# A nanobody at the acidic, aromatic site of a SnoaL-like protein

This site on a SnoaL-like domain-containing protein mixes carboxylates with aromatic rings, and sets an arginine among them. A binder has to repay the cost of stripping water from charged groups while also fitting against flat, less polar surfaces. The binder here is a nanobody, and a script chooses its mutations. All structures and effects on binding come from computer prediction, not laboratory measurement.

Target sequence: MTNTGAAWLERYVRAWETNDPADIAEVFSEDAVYDYRPDGSDSVTGRDAIAADWAAEGDEPGTWTFEGSVLTESPGLVVVQGITRYPGHADYDNLWVVRLDDDGRATRFTEWCTERAG

Starting nanobody: EVQLVESGGGLVEAGGSLRLSCVASGLDISKYALAWFRQVPGQEREFVSHIRRRRDVKYYADSVKGRFTISRDNAKNAMYLQMNELKPDDTAVYYCAASESSGRDLSDPDSYIFWGQGTQVTVSS

Co-folded model of the target and the binder:
């Protein structure tokens, strides 16, 4: 079965639901880079470091919802567009640029997040 | 040396607005969770708002939801609290704080290791 953008997104959302290091490890390659900001000012390098940072920073189950899909993809590149909602707090428009290796794991994941008008 | 310096406090009539600023030096705020707490003499520090490092997700205490807005400007190494519709119960010393690790309870002051010295906000009835 080929790994596609939709399959990667499904694994990402599962890791987000669980915050389990094993699930997070299915999302990223060993040398992956996670950019929290598109200007590169805050990045985490390496699957183990990403999993540790995610576990410490992860959203608590039941406090958020996500509606999103693959906007476009080509070999090794996926763009996801979505909305993350935190009831009682704030909602965010998301644009994610994901570079994939041949195994379908992200080698680089970059977030653009824009707060929706409240 | 890390310093967080609050400013923008003062005296305001009920229903008014203030904007607090917290400017950091010796620390890159883009890599931290940031928060505002407030304290009335003789009481414990009360959580007001925090902004997470990851995705800048914002959280508010129930008592300030819809009236207060937290924001950060990483280029200026600063955090802000816009306070609208102020009430006498909002009178307190306001502190900014930063956390190196974002434990899951960012409403707990024990999660923060860097603190400002505070700015007084007084809301007259």
């Amino acid at each position: 079965m080929t790994n596609t953008g939709a399959a990667w997104l499904e694994r990402y959302v599962r890791a987000w639901e669980t915050n389990d290091p094993a699930d997070i490890a299915e999302v990223f390659s060993e040398d992956a880079v996670y950019d929290y900001r598109p200007d590169g000012s805050d990045s985490v390098t390496g699957r183990d470091a990403i999993a540790a940072d995610w576990a410490a920073e992860g959203d608590e189950p039941g406090t958020w919802t996500f509606e999103g899909s693959v906007l476009t993809e080509s070999p090794g590149l996926v763009v996801v567009q979505g909305i993350t909602r935190y009831p009682g707090h704030a909602d965010y428009d998301n644009l994610w640029v994901v570079r994939l290796d041949d195994d379908g794991r992200a080698t680089r994941f970059t977030e653009w997040c824009t707060e929706r008008a409240g | 040396e890390v310093q967080l310096v609050e400013s923008g406090g003062g005296l305001v009539e009920a229903g008014g607005s203030l904007r607090l600023s917290c400017v950091a030096s010796g620390l890159d705020i883009s890599k931290y969770a940031l928060a505002w707490f407030r304290q009335v003499p003789g009481q414990e520090r009360e959580f007001v708002s925090h902004i997470r490092r990851r995705r800048d997700v914002k959280y508010y205490a129930d008592s300030v939801k819809g009236r207060f807005t937290i924001s950060r400007d990483n280029a200026k190494n600063a955090m802000y609290l816009q306070m609208n519709e102020l009430k006498p119960d909002d009178t307190a010393v306001y502190y900014c704080a930063a956390s190196e690790s974002s434990g899951r309870d960012l409403s707990d002051p024990d999660s923060y290791i860097f603190w400002g010295q505070g700015t007084q906000v007084t809301v007259s009835s």

Numbering is sequential along each chain and follows no antibody scheme. The starting nanobody meets the target mainly through CDR2, from Arg52 to Tyr59, with a contribution from Ser102 in CDR3. Each candidate is made from the incumbent, the best design so far, and compared with it.

## Around target Arg37 and His89

The first candidate carries Asp56→Arg in CDR2, and predicted affinity rises. The aspartate forms a salt bridge with target Arg37. The arginine lies against that same residue, despite their like charges, and bridges to target Asp42. Guanidinium groups can tolerate close company when a carboxylate is nearby, which may apply here. Neighbouring contacts also shift: binder Arg53 gives up Asp42, while binder Arg54 trades its hydrogen bond to target Tyr12 for bonds to Tyr36 and Glu57. This candidate becomes the incumbent.

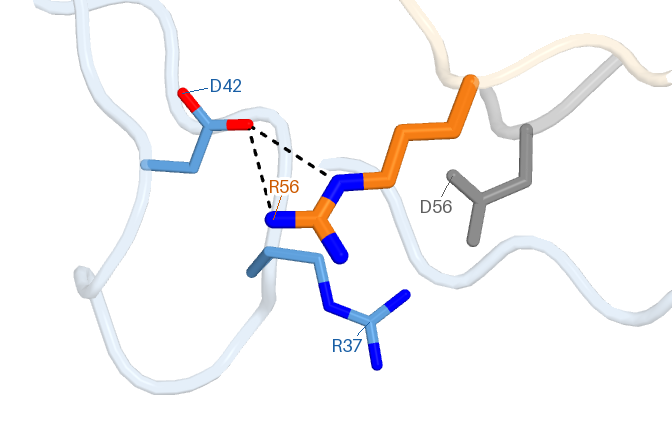
Asp56→Arg beside target Arg37 and Asp42, with the old side chain gray, the new one orange and target residues blue. Dashes in these pictures mark polar contacts in a single prediction; the text goes by what most predictions agree on, which may be fewer bonds.

With Tyr59→Arg, at the end of CDR2, computed binding goes down. The tyrosine rests against target His89, and the arginine touches both His89 and Tyr86. It finds no salt bridge, however, so the likely cost is a partly buried charge in place of a ring. Tyr59 stays.

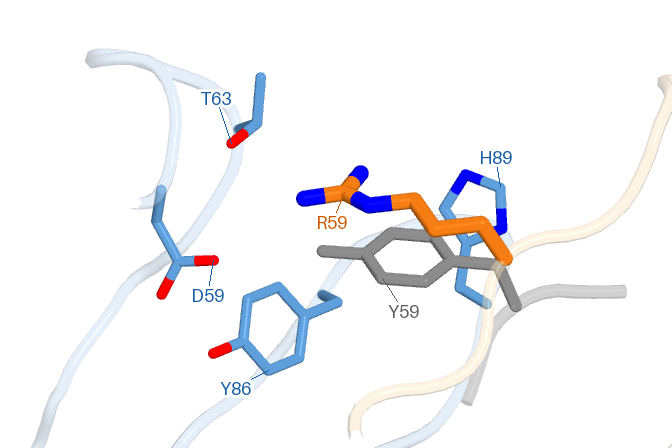
Tyr59→Arg with target Asp59, Thr63, Tyr86 and His89.

## The target helix and the loop at Glu57

Combining Arg53→Met in CDR2 with Ser102→Thr in CDR3 is expected to reduce affinity. In the incumbent, Arg53 pairs with target Asp53 and hydrogen-bonds through its backbone to Glu57, while Ser102 only grazes target Ala56. The candidate cannot be placed reliably, so its contacts are unknown. Methionine cannot form the salt bridge, but the effects of the two mutations are not separable, and neither is kept.

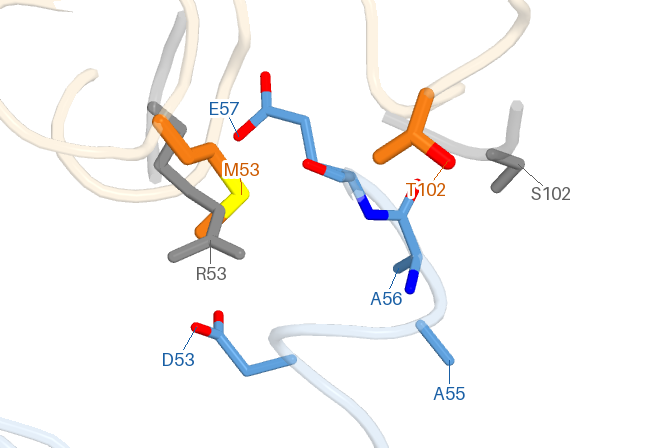
Arg53→Met and Ser102→Thr, laid onto the incumbent's pose, with target Asp53, Ala55, Ala56 and Glu57.

The next candidate joins Arg54→Tyr in CDR2 to Ser101→Lys in CDR3, and the modelled interaction gets much weaker. Binder Arg54 hydrogen-bonds to target Tyr34 and Tyr36 and lies against Trp54 and Glu57; binder Ser101 also hydrogen-bonds to Glu57. No dependable pose emerges for the mutant. A rigid ring may suit the arginine's space poorly, although the lysine could share the blame.

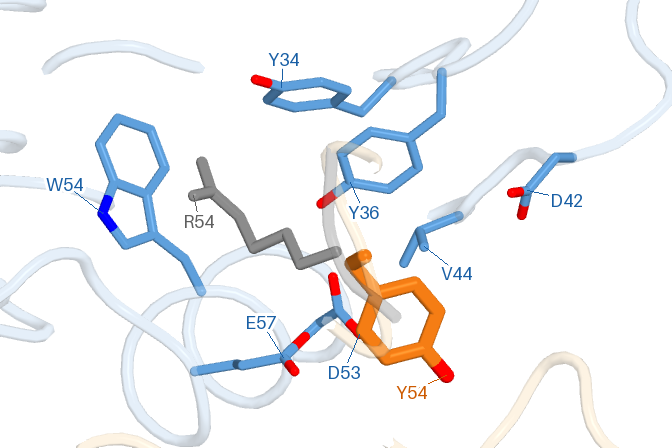
Arg54→Tyr, laid onto the incumbent's pose, with target Tyr34, Tyr36, Asp42, Asp53, Trp54 and Glu57.

Arg52→Lys and Val57→Ile, both in CDR2, are together expected to enhance affinity. Lysine keeps the arginine's salt bridge with target Asp59 and its contact with Glu57, though it drops the hydrogen bonds to the backbone of Glu57 and Gly58. Isoleucine extends valine's contact with target Tyr86 to include Tyr92. Fuller nonpolar packing is a plausible source of the gain, but neither mutation is tested alone. Both pass into the new incumbent.

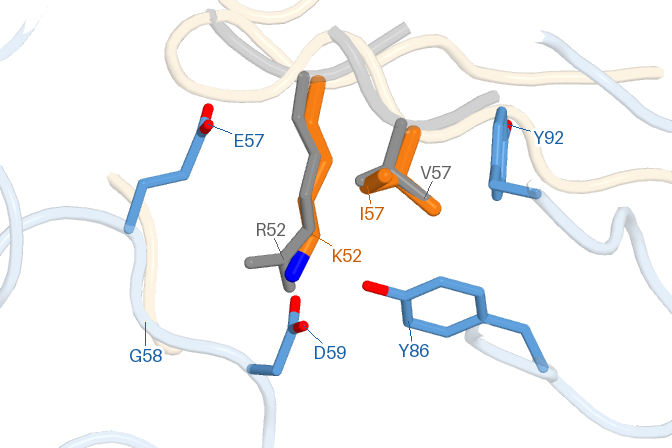
Arg52→Lys and Val57→Ile with target Glu57, Gly58, Asp59, Tyr86 and Tyr92.

## The middle of CDR2 and the CDR3 flank

Arg56→Glu puts an acid back at position 56, and predicted affinity falls. Glutamate forms a salt bridge with target Arg37, and binder Arg53 takes over the pairing with Asp42, much as in the starting design. Meanwhile binder Arg55 loses its contacts with target Tyr36 and Asp59. Both acids trail arginine at this position, which suggests that reaching Asp42 from here, with the accompanying arrangement of the loop, is worth more than neutralizing Arg37.

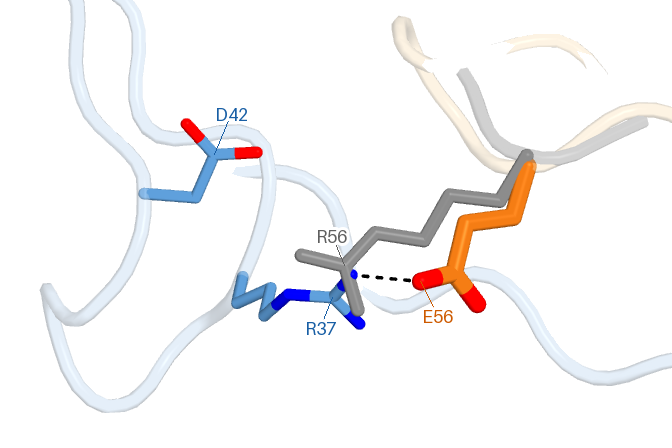
Arg56→Glu with target Arg37 and Asp42.

Ser102→Lys in CDR3 leaves computed binding about the same. In this incumbent the serine hydrogen-bonds to the backbone of target Ala56, whereas lysine merely brushes that residue and finds no acidic partner. The bond appears to be worth little, and the incumbent is retained.

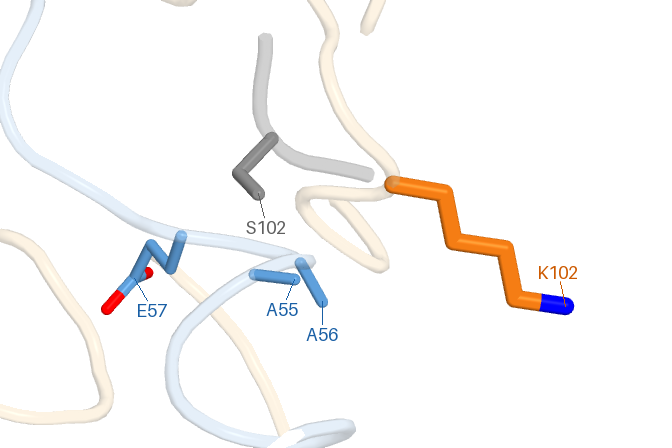
Ser102→Lys with target Ala55, Ala56 and Glu57.

The Arg53→His candidate is inferior by the score. Histidine preserves the backbone hydrogen bond to target Glu57 and rests against that residue, but the salt bridge to target Asp53 is gone. Shorter than arginine and mostly neutral, it probably lacks both the reach and the charge. The earlier candidate with methionine here fits the same reading.

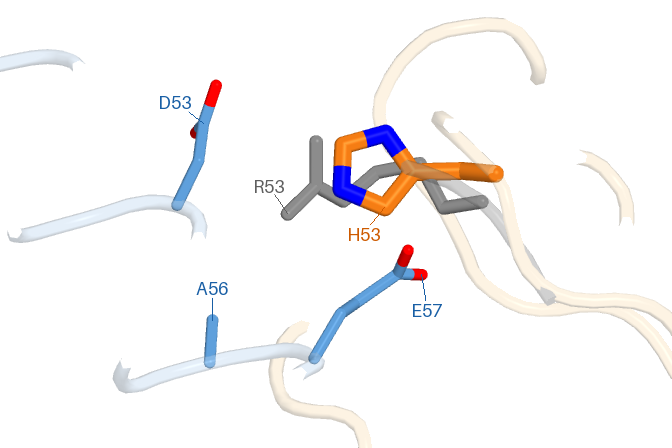
Arg53→His with target Asp53, Ala56 and Glu57.

On Ile57→Leu, predicted affinity falls steeply. Isoleucine sits against target Tyr86 and Tyr92, while the leucine candidate has no trustworthy placement. Since the two residues are isomers, shape is the probable issue. Valine and isoleucine both branch at the β-carbon; leucine branches one carbon farther out, which may disturb the fit or the local backbone.

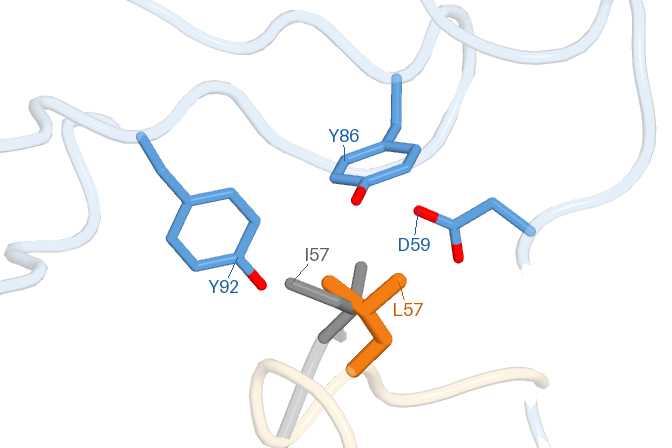
Ile57→Leu with target Asp59, Tyr86 and Tyr92.

Arg54→Ser makes the modelled interaction far weaker. The arginine hydrogen-bonds to target Tyr36 and lies along Asp53, Trp54 and Glu57. Serine is too short to span that surface, and the complex is no longer modelled with confidence. This single mutation shows that Arg54 matters to the prediction, probably because it combines length, charge and a flat end suited to aromatic neighbours.

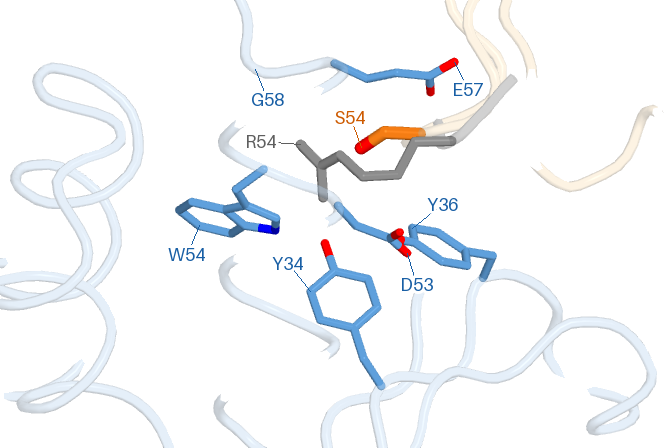
Arg54→Ser with target Tyr34, Tyr36, Asp53, Trp54, Glu57 and Gly58.

With Lys58→Asn in CDR2, computed binding goes down sharply. The lysine lies along target Glu115 and forms a salt bridge with it, while its backbone hydrogen-bonds to Tyr92. The asparagine candidate settles into no clear binding mode. A short, neutral amide presumably cannot stand in for the ion pair.

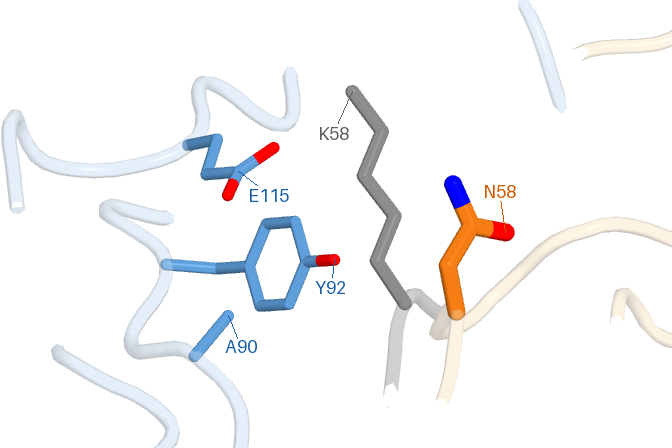
Lys58→Asn with target Ala90, Tyr92 and Glu115.

Ser102→Glu produces no appreciable change in predicted affinity. Glutamate leans against target Ala56 in place of serine's hydrogen bond. As opposite charges give the same outcome, position 102 seems to lie at a tolerant edge of the interface. Serine remains.

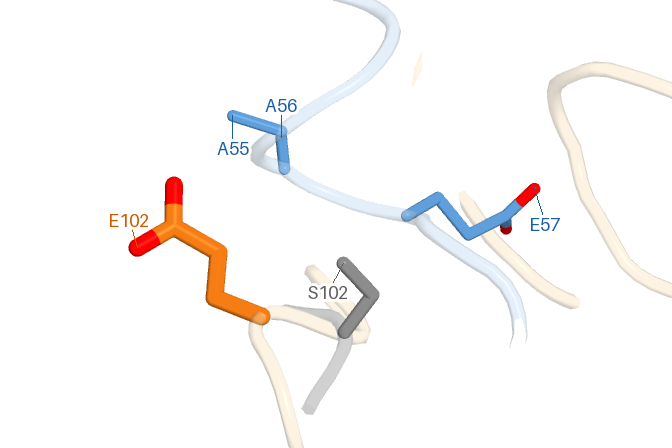
Ser102→Glu with target Ala55, Ala56 and Glu57.

A candidate pairing Arg56→Glu with Tyr59→Phe is expected to reduce affinity. Glutamate again bridges to target Arg37 instead of Asp42, and phenylalanine adds target Tyr86 to the tyrosine's contact with His89. The glutamate alone is already unfavorable, so this result says little about the tyrosine hydroxyl. Neither mutation is carried forward.

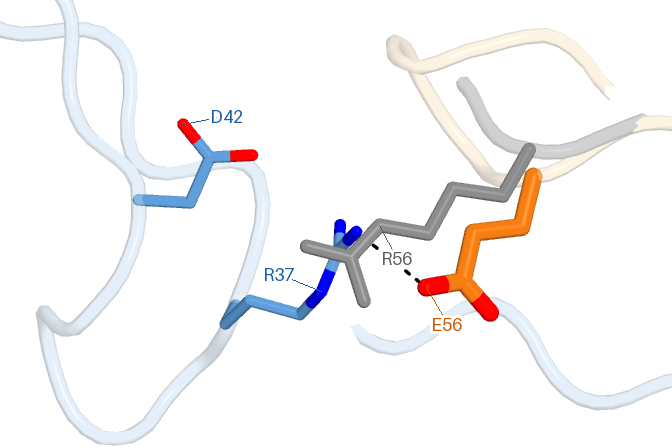
The Arg56→Glu mutation of this pair, with target Arg37 and Asp42.

## The target's strands and neighbouring carboxylates

When Arg53→Tyr accompanies Lys58→Asp, the modelled interaction gets much weaker. The mutations remove the cations that pair with target Asp53 and Glu115, and no credible pose is found. In the incumbent's arrangement the new aspartate would also face a like charge at Glu115. Both positions are sensitive on their own, so the loss cannot be apportioned.

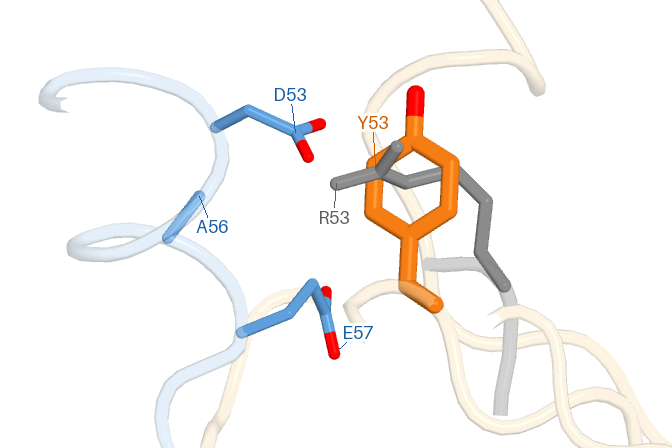
The Arg53→Tyr mutation of this pair, laid out with target Asp53, Ala56 and Glu57.

The Lys58→Arg candidate is far inferior by the score. Arginine keeps both the salt bridge to target Glu115 and the backbone hydrogen bond to Tyr92. Lysine's close packing along Glu115 disappears, as does the bridge from binder Arg55 to target Asp59, while binder Arg54 gains a hydrogen bond to target Tyr34. These shifts do not readily explain so large a loss, but positive charge alone is evidently not enough at position 58.

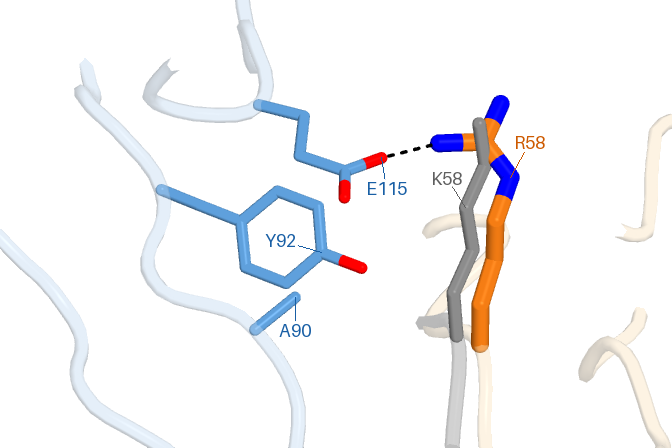
Lys58→Arg with target Ala90, Tyr92 and Glu115.

For Lys58→Met, computed binding goes down by a wide margin, and the pose becomes uncertain. Methionine resembles lysine's slender chain but has no charge to offer target Glu115. Taken with asparagine and arginine, it suggests that the position needs lysine's shape and charge together.

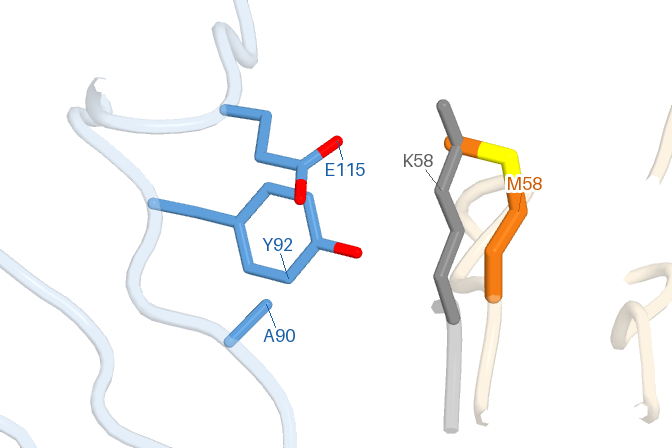
Lys58→Met with target Ala90, Tyr92 and Glu115.

Arg55→Met in CDR2 is expected to reduce affinity greatly. The arginine rests against target Tyr36 and forms salt bridges with Asp59 and Glu111, whereas methionine touches only Arg37. Binder Arg54 and Arg56 lose some of their packing as well. Arg55 therefore seems both to satisfy the acids and to hold its neighbours in position, and it is retained.

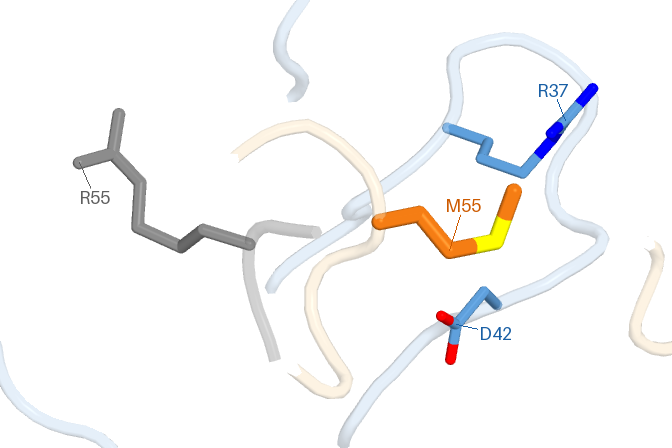
Arg55→Met with target Arg37 and Asp42, the incumbent laid onto the new pose.

With Leu106→Tyr in CDR3, predicted affinity rises. Leucine has no persistent contact with the target, but tyrosine reaches target His89 and hydrogen-bonds to it. The gain probably comes from this added polar contact, made without giving up the CDR2 interface. The candidate becomes the incumbent.

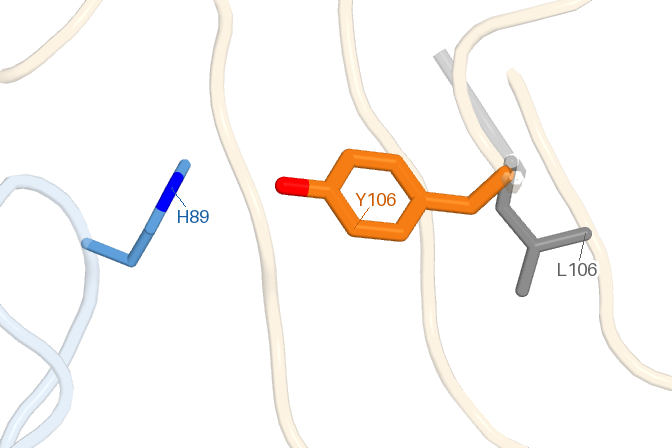
Leu106→Tyr with target His89.

## The assembled interface

That candidate is the best design overall, carrying Arg52→Lys, Asp56→Arg, Val57→Ile and Leu106→Tyr. Its predicted binding is far stronger than that of the starting nanobody, although the modelled interface is only moderately confident.

Final nanobody: EVQLVESGGGLVEAGGSLRLSCVASGLDISKYALAWFRQVPGQEREFVSHIKRRRRIKYYADSVKGRFTISRDNAKNAMYLQMNELKPDDTAVYYCAASESSGRDYSDPDSYIFWGQGTQVTVSS

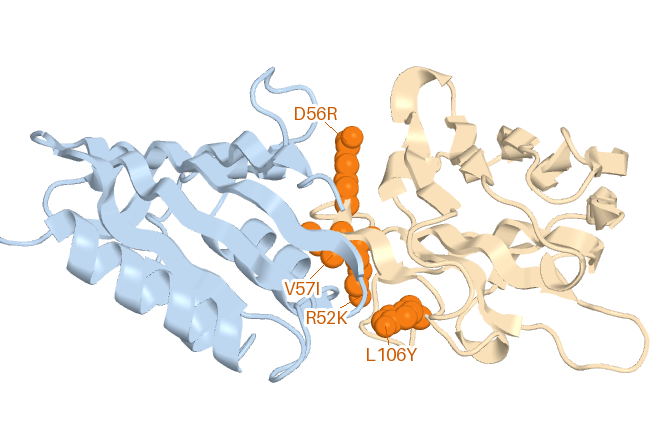
The final complex, with the target pale blue, the binder pale orange and the side chains that differ from the start as orange spheres.

The predictions favor a strongly cationic CDR2 whose side chains match particular partners. Binder Arg53 pairs with target Asp53, Arg55 with Asp59 and Glu111, and Arg56 with Asp42, even beside the target's Arg37. Binder Arg54 supplies a long, hydrogen-bonding side chain among target Tyr34, Tyr36 and Trp54. Position 58 calls specifically for lysine against target Glu115. Lysine is accommodated at position 52, though in the final model it only rests against target Glu57.

Along the target's strands, the predictions favor a β-branched hydrophobic residue at binder position 57, against Tyr86 and Tyr92. Target His89 is best met by tyrosines at binder positions 59 and 106, with the framework's Lys65 and the backbone of Tyr60 alongside. Position 102 accepts either charge without benefit.

The models disfavor removing the positive charge from positions 53, 54, 55 or 58, placing an acid at 56, and putting arginine at 59. Apparently conservative exchanges also need care, since leucine at 57 and arginine at 58 each bring a large predicted loss of binding.